# Designing a minibinder against HapK

The target is the REDY-like protein HapK from Amnibacterium.

Target sequence: MLRAVYVRTLKEGVTDDEYIDAWMPEGTAREDYPARVTVSHSTVDERSTVTVFEFEGDPEHVLDDLGALVRPDWRDRVGALVEHTDVETIFVETVSYGSVEAPASA

Starting binder sequence: SESFWQSLARKALEQFMSPDSAVRHFIQLVKYRGVKAEEEKEEVLKFAREYFSPEDVERVRKVLEQ

A model of the two together, with the target as the first chain:
Amino acid sequence: MLRAVYVRTLKEGVTDDEYIDAWMPEGTAREDYPARVTVSHSTVDERSTVTVFEFEGDPEHVLDDLGALVRPDWRDRVGALVEHTDVETIFVETVSYGSVEAPASA
Amino acid sequence: SESFWQSLARKALEQFMSPDSAVRHFIQLVKYRGVKAEEEKEEVLKFAREYFSPEDVERVRKVLEQ
């Protein structure tokens, strides 16, 4: 499991849909997207966001995999919507355990 | 076609917003692959010089010396 993690401060008033449209390939429905994507906002500064792309792959080819997940002009389009990018890096998952759902409810 | 290190350097500059992030990713792959052979070290430095600033090339060189 690979995770490409982007911590970005969006310009004031930028919506999630505007931000996602800046990098999402044209003509691709979100349900058909070949990776899991989450966009999250800081609980203390709504302009601070984390975008995580999750996908299986070889770390040596991760830049090709990422290139296939985004539109070719994503840098210019995203750059127009963000004040700055604080983190942009790729992680390899080495440990995974636990659950995010509450236990014992049926 | 392109060598692995040439392709990696070019794509890192395309896939990150800053040159600093691009060279950090390049260095991450140097460490991940565990570059030990002198011929591969020379190739890494050759392409680092083609794509990164002199300051960032020095960062790559220091990693290769570990």
């Amino acid at each position: 499991m690979l995770r490409a993690v982007y911590v970005r401060t969006l310009k004031e008033g930028v919506t999630d849909d505007e931000y996602i449209d800046a990098w999402m390939p044209e003509g691709t429905a979100r349900e058909d997207y070949p990776a899991r994507v989450t966009v999250s906002h800081s609980t203390v500064d709504e302009r601070s966001t984390v975008t995580v792309f999750e996908f299986e792959g070889d770390p040596e080819h991760v830049l090709d995999d990422l290139g296939a997940l985004v539109r070719p002009d994503w840098r210019d389009r995203v750059g127009a919507l963000v004040e700055h990018t604080d983190v942009e890096t790729i992680f390899v998952e080495t440990v995974s355990y636990g659950s995010v759902e509450a236990p014992a409810s049926a | 076609s392109e060598s692995f290190w040439q392709s990696l350097a070019r794509k890192a500059l395309e896939q990150f917003m800053s040159p600093d992030s691009a060279v950090r990713h390049f260095i991450q792959l140097v460490k991940y692959r565990g570059v030990k052979a002198e011929e591969e070290k020379e190739e890494v430095l050759k392409f680092a010089r083609e794509y990164f600033s002199p300051e960032d090339v020095e960062r790559v060189r220091k990693v290769l010396e570990q």

Every structure and binding effect described here is a computational prediction, not a measurement.

## The binder's helices and the loop between them

The first mutant is Phe4→Ile + Gln15→Glu. In the binder's first helix, Phe4 rests against target Glu60 and Gln15 against target Leu63. Compared with the starting design, it shows a large loss of predicted affinity and is dropped. It has no reliable placement, so contacts cannot explain the loss.

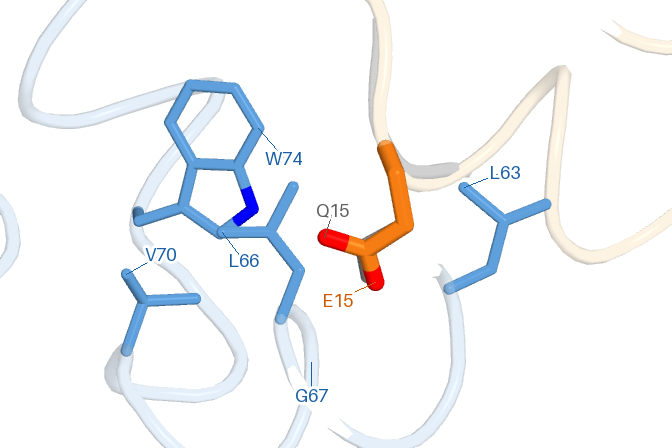
Gln15→Glu near target Leu63, Leu66 and Trp74, with the old side chain gray, the new one orange and target residues blue. Only one of the repeated predictions is pictured each time, with dashes for its possible hydrogen bonds; a bond that most other predictions lack is treated as absent in the text.

Gln15→Gly + Met17→Glu changes Gln15 along with the loop methionine, which touches target Trp74, Arg75 and Val78 and hydrogen-bonds through its backbone to Glu88. Per the model, the pair probably lowers affinity, and it is not kept. Gly15 only grazes the target. Glu17 gains a salt bridge to target Arg8 and a hydrogen bond to Thr85, but sits near negatively charged Glu88, which may offset those gains.

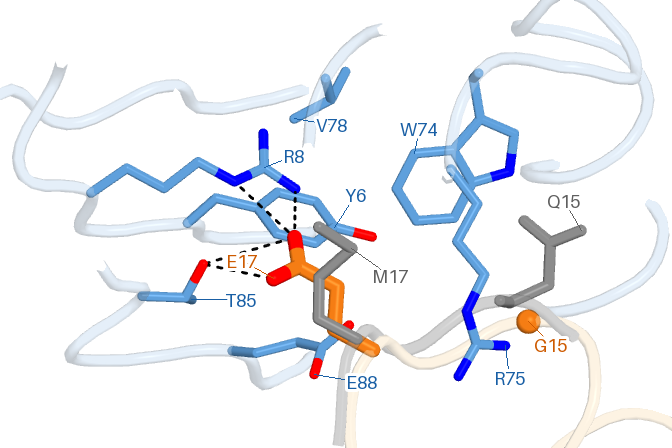
Met17→Glu and Gln15→Gly among target Arg8, Trp74, Thr85 and Glu88.

Phe4→Lys + Leu29→Tyr + Arg33→Tyr replaces residues that all meet target Glu60, Arg33 through a salt bridge. This mutant is expected to bind far more weakly than the best design so far. Both tyrosines hydrogen-bond to the target, but Lys4 finds no steady partner. The new bonds perhaps cannot repay the lost salt bridge and Phe4 packing.

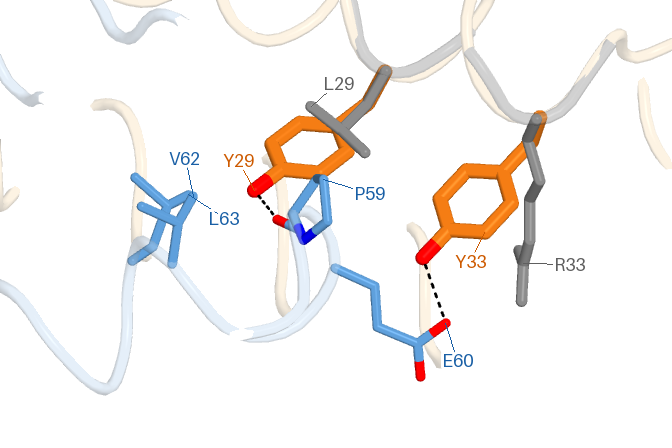
Leu29→Tyr and Arg33→Tyr beside target Pro59, Glu60 and Leu63.

Met17→Ala + Leu29→His alters the contacts with target Trp74, Arg75 and Val78 and with Glu60, respectively. Once these edits are in the sequence, predicted affinity is much lower. No dependable complex emerges, though alanine is plausibly too short to cover the surface that methionine reaches.

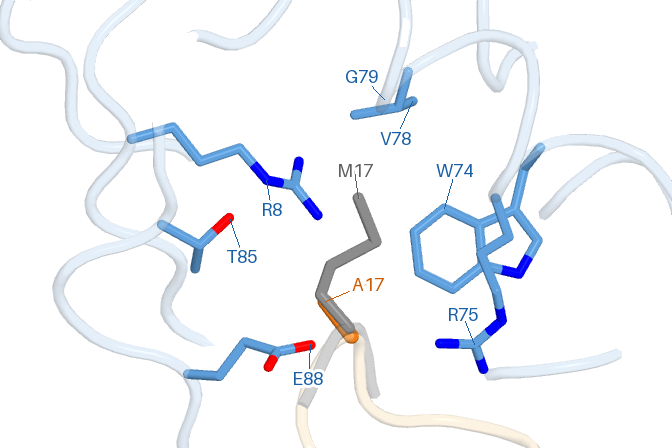
Met17→Ala facing target Trp74, Arg75 and Val78.

In Lys11→Leu + Gln15→Ser + Ser21→Thr, the original Lys11 forms a salt bridge with target Asp64, Gln15 touches Leu63, and Ser21 hydrogen-bonds to Glu88. The thing to know about this mutant is that it greatly weakens the modelled interaction. Its position is uncertain, but leucine cannot form a salt bridge, which may contribute.

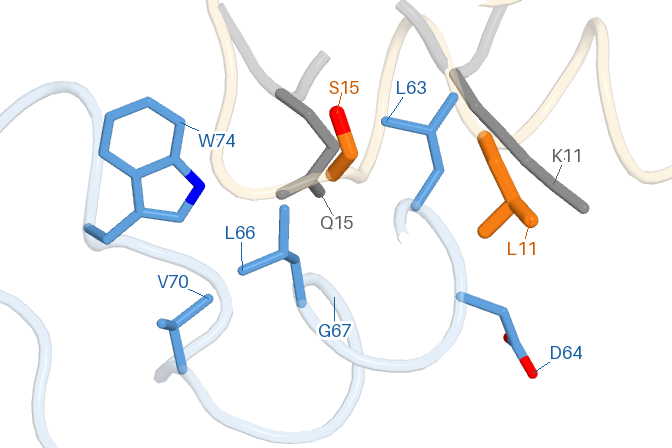
Gln15→Ser and Lys11→Leu near target Leu63 and Asp64.

Gln15→Asn + Met17→Tyr + Ser21→Lys changes residues that meet target Leu63, the Trp74 patch and Glu88, respectively. Should these edits be adopted, the target is predicted to be held much more weakly. Without a trustworthy structure, the loss cannot be assigned to any one edit.

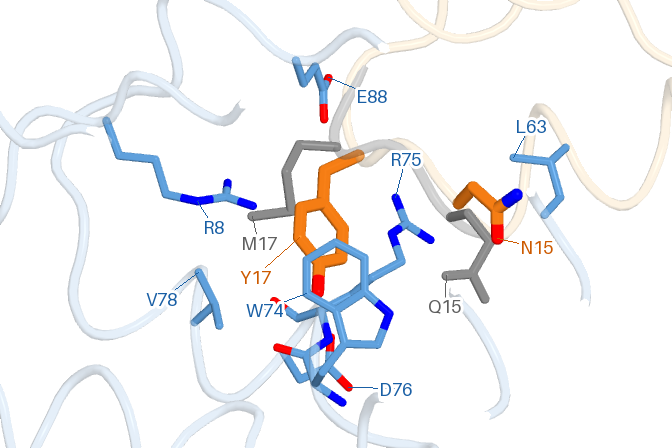
Gln15→Asn and Met17→Tyr, laid onto the earlier design's pose, near target Leu63, Trp74 and Arg75.

## Around target Glu60, Leu63 and Glu88

Phe16→Leu + Ser18→Pro edits the binder loop, where Phe16 lies against target Leu63 and Glu88, and the Ser18 backbone bonds to Glu88. Relative to the best design so far, still the starting sequence, computed affinity falls sharply. The binding geometry is unresolved. Proline lacks a backbone NH and restricts the chain, so it may disturb the loop's hydrogen bonding.

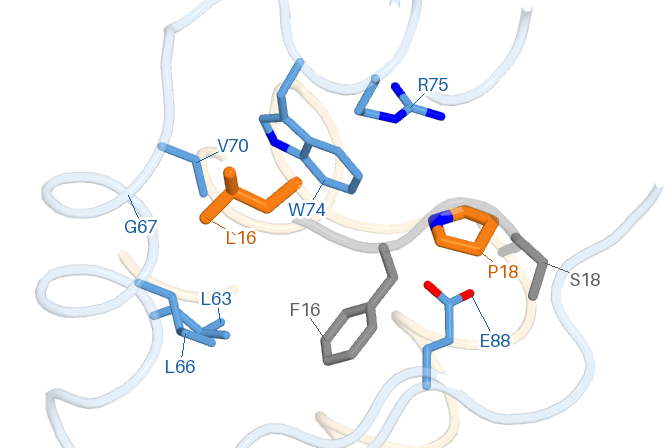
Phe16→Leu and Ser18→Pro, overlaid on the earlier pose, with target Leu63, Arg75 and Glu88.

Phe4→Val + Phe16→Glu replaces the rings that touch target Glu60 and, from the loop, Leu63 and Glu88. According to the model, it probably lowers affinity greatly. No convincing arrangement is found, though a carboxylate at position 16 would plausibly suit neither greasy Leu63 nor acidic Glu88.

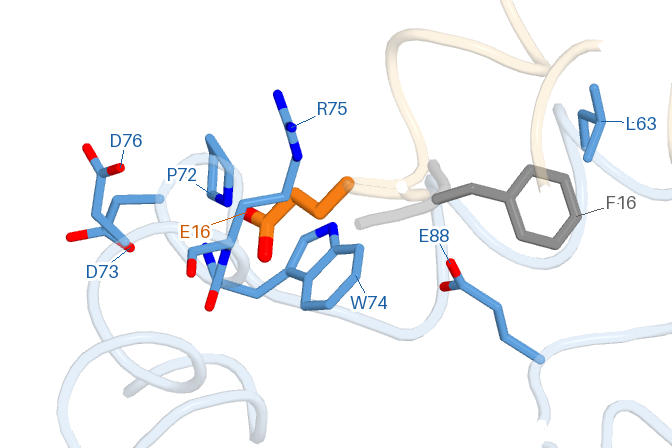
Phe16→Glu, placed on the earlier pose, near target Leu63, Arg75 and Glu88.

In Leu8→Ser + Arg33→His, the leucine contacts target Leu63 and the arginine pairs with Glu60. The mutant is predicted to bind far more weakly than the best design so far. Ser8 hardly reaches Leu63, and His33 offers Glu60 a hydrogen bond in place of the salt bridge. Reduced packing and lost charge pairing could both matter.

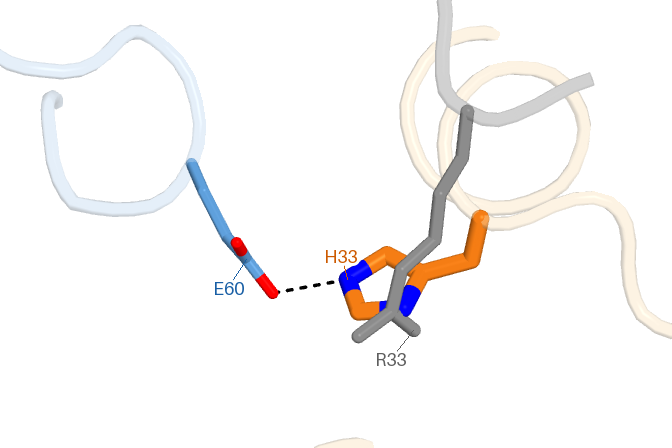
Arg33→His beside target Glu60.

Lys11→Ile + Ser21→Arg replaces the partners of target Asp64 and Glu88. With both edits in place, expected affinity is far lower. The model cannot place this binder with confidence, so there is no evidence that Arg21 pairs with Glu88, despite their opposite charges.

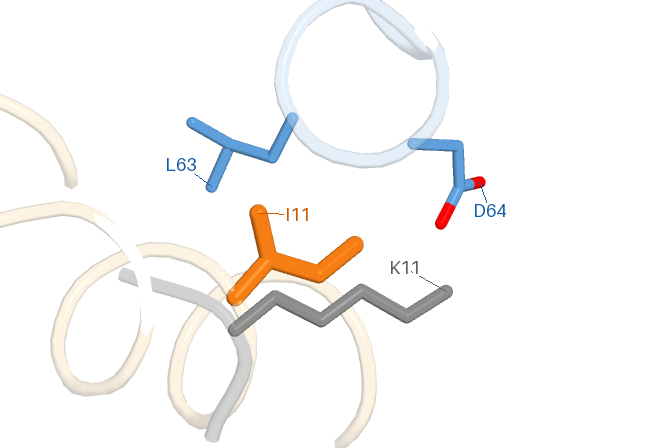
Lys11→Ile, superimposed on the earlier pose, with target Leu63 and Asp64.

His25→Ile + Tyr32→Asn edits the second helix, where His25 touches target Leu63 and Tyr32 covers Pro59 and Glu60. The main point is that the predicted interaction weakens greatly. No reliable contacts are available, but removing both rings may leave this helix poorly supported on the target.

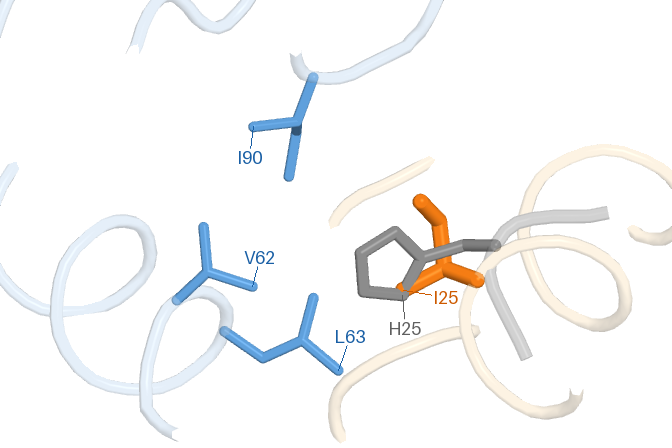
His25→Ile near target Val62, Leu63 and Ile90.

## Binder position 17 and the target's Trp74 patch

Met17→Glu + Leu29→Ile, again made from the starting design, changes the residues lying against the Trp74 patch and target Glu60. Should it be adopted, the modelled grip is weaker. Ile29 touches target Pro59 and Glu60. Glu17 again pairs with Arg8 close to Glu88, and binder Ser21 loses its hydrogen bond to Glu88. Repulsion and lost packing may outweigh the salt bridge.

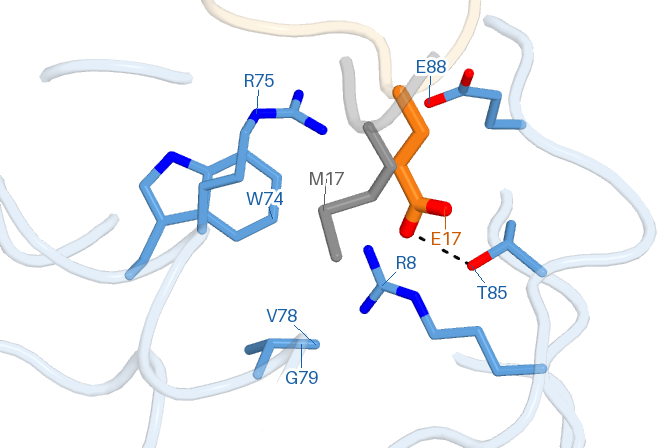
Met17→Glu among target Arg8, Thr85 and Glu88.

Phe4→Arg + Met17→Phe also replaces side chains that touch target Glu60 and the Trp74 patch. Against the best design so far, this mutant shows a large loss of predicted affinity. Its docking is too uncertain to reveal which edit is responsible.

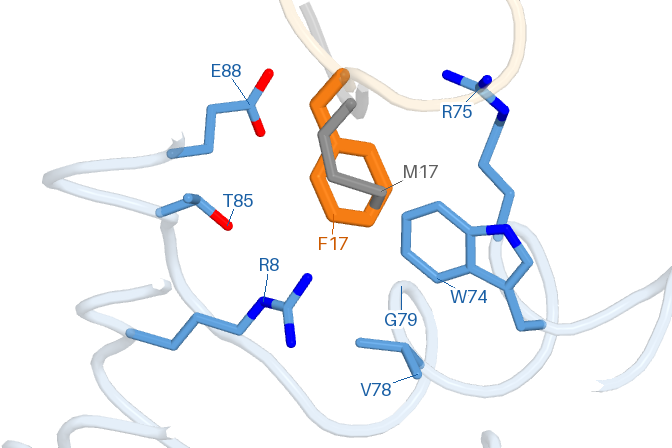
Met17→Phe near target Arg8, Trp74, Arg75 and Val78.

Glu14→Lys + Met17→Gln pairs a residue that only brushes target Trp74 and Arg75 with the methionine that presses against them. The model suggests a steep drop in affinity. Lys14 scarcely meets the target, while Gln17 hydrogen-bonds to Thr85 but gives up methionine's packing. A polar bond seems a poor substitute for covering this patch.

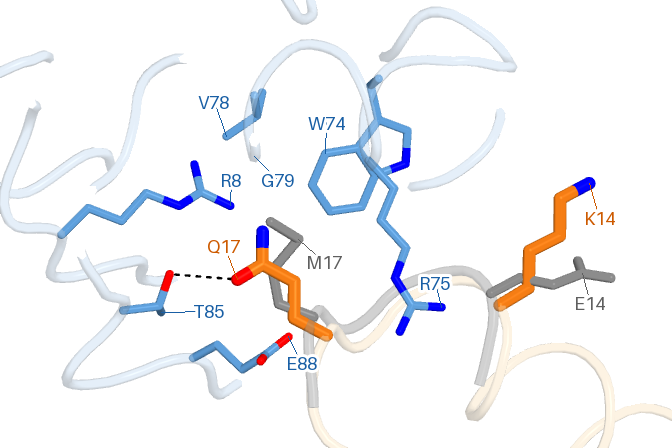
Met17→Gln and Glu14→Lys with target Trp74, Arg75 and Thr85.

Met17→Phe + Leu29→Met changes the residues on the Trp74 patch and target Glu60. This mutant is expected to bind more strongly than the best design so far, and both edits are carried forward. Phe17 keeps methionine's contacts and adds target Arg8 and Gly79, while Met29 still touches Glu60. Binder Glu14 gains a backbone bond to Arg75, and Gln15 reaches target Tyr6 and Leu66.

The ring probably fills the patch more fully. Its earlier failure alongside Phe4→Arg casts suspicion on that arginine, although no mutant separates Phe17 from its companion edit.

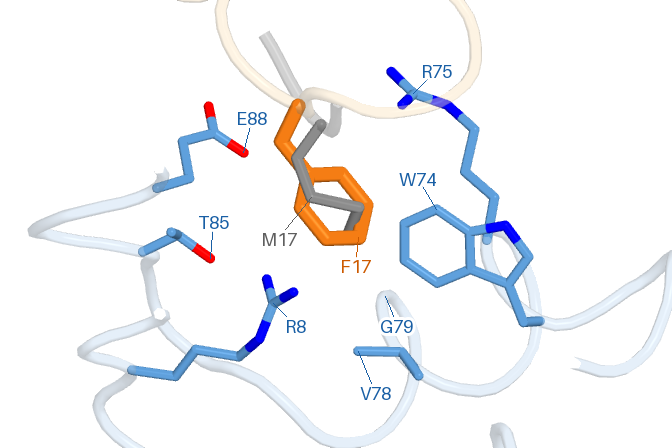
Met17→Phe with target Arg8, Trp74, Arg75, Val78 and Gly79.

## From target Glu60 across to Glu88

Phe4→Tyr + Gln28→Glu changes the ring on target Glu60 and a glutamine that only skims Ile90. Once these edits are in, predicted affinity is higher, and both are kept. Tyr4 retains the packing and adds a hydrogen bond to the Glu60 backbone. Glu28 has no lasting target contact, and binder Met29 leaves Glu60. The new hydroxyl is the likelier cause, though it is not tested alone.

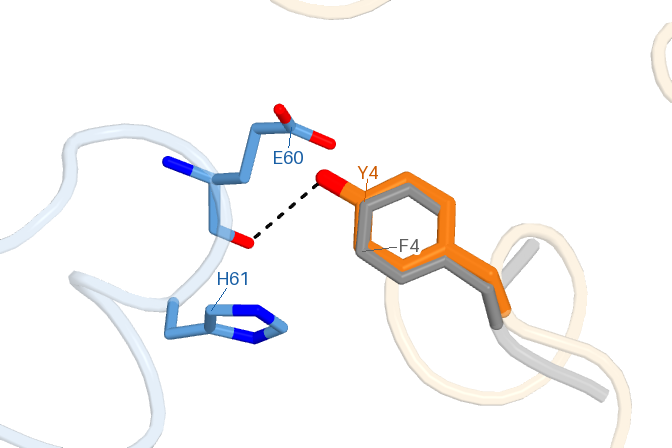
Phe4→Tyr beside target Glu60 and His61.

In Glu14→Asp + Gln15→His + Phe17→Tyr, the Glu14 backbone bonds to target Arg75, Gln15 touches Leu63, and Phe17 covers the Trp74 patch. The thing to know is that this set strengthens the computed interaction, so it joins the best design so far. Asp14 keeps the backbone bond. His15 hydrogen-bonds to target Tyr6 and lies against Leu63 and Leu66, while binder Leu8 loses touch with Leu63.

Tyr17 gives up some packing but stays on Trp74 and Arg75 and hydrogen-bonds to the backbone of Arg75 and Gly79. Rings that both pack and hydrogen-bond may suit this partly polar surface, though the credit belongs to the whole set.

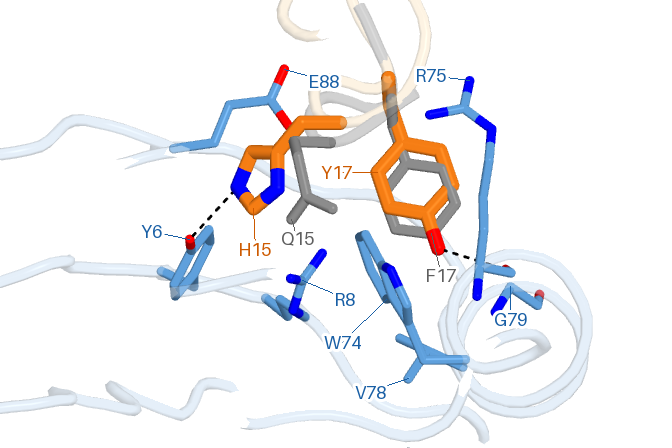
Phe17→Tyr and Gln15→His among target Tyr6, Trp74, Arg75 and Gly79.

Ala12→Tyr + His25→Met + Tyr32→Lys changes an alanine that just reaches target Leu63, a histidine resting on Leu63, and the tyrosine over Pro59 and Glu60. Were it adopted, the predicted hold would be far weaker, so it is discarded. No clear binding mode emerges. Crowding at position 12 is possible, as is a cost for again removing the rings at 25 and 32.

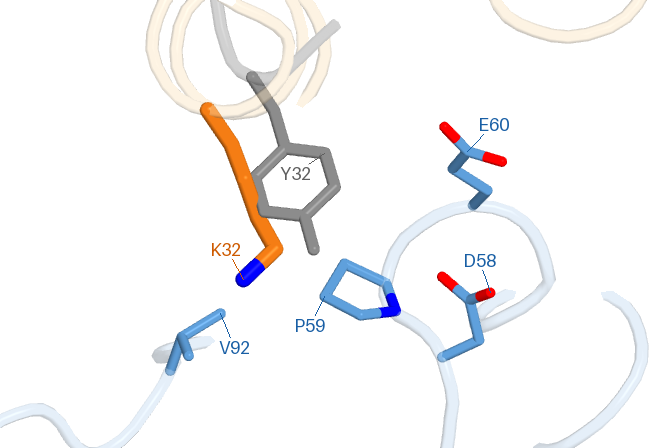
Tyr32→Lys near target Asp58, Pro59 and Glu60.

Phe16→Tyr + Ser18→Met changes the ring against target Leu63 and Glu88 and the serine whose backbone bonds to Glu88. Compared with the best design so far, predicted affinity is about the same, and the edits are not kept. The backbone bonds survive. Met18 adds packing with target Thr85 and Glu88 while Tyr16 loses Leu63, so gains and losses may cancel.

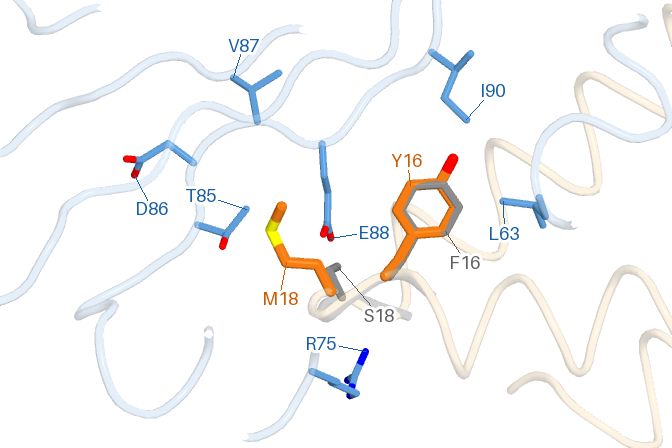
Phe16→Tyr and Ser18→Met near target Leu63, Arg75, Thr85 and Glu88.

## The whole interface

The best design overall carries Phe4→Tyr + Glu14→Asp + Gln15→His + Met17→Tyr + Gln28→Glu + Leu29→Met. It is predicted to bind far better than the starting design, and its interface is modelled with confidence.

Final binder sequence: SESYWQSLARKALDHFYSPDSAVRHFIEMVKYRGVKAEEEKEEVLKFAREYFSPEDVERVRKVLEQ

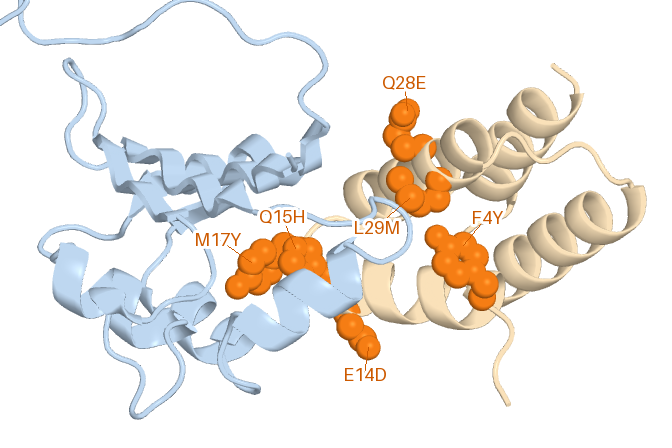
The final complex, with the target pale blue, the binder pale orange and side chains that differ from the start as orange spheres.

The predictions favor a binder whose backbone bonds to target Arg75 from positions 14 and 16, and to Glu88 from 17 and 18. They favor an aromatic ring at 16 and another at 17, against target Trp74 and Arg75, provided the surrounding contacts are preserved. Rings with polar groups feature in the gains: Tyr4 at target Glu60, His15 by Tyr6, and Tyr17 at the backbone of Arg75 and Gly79.

They also favor keeping binder Lys11 and Arg33 opposite target Asp64 and Glu60, small polar Ser21 by Glu88, His25 on Leu63, and Tyr32 over Pro59. Combinations that remove these contacts, take the ring from position 4 or 16, or put alanine, glutamate or glutamine at 17 are predicted to bind worse. Since every mutant combines edits, each of these single-position preferences remains an inference.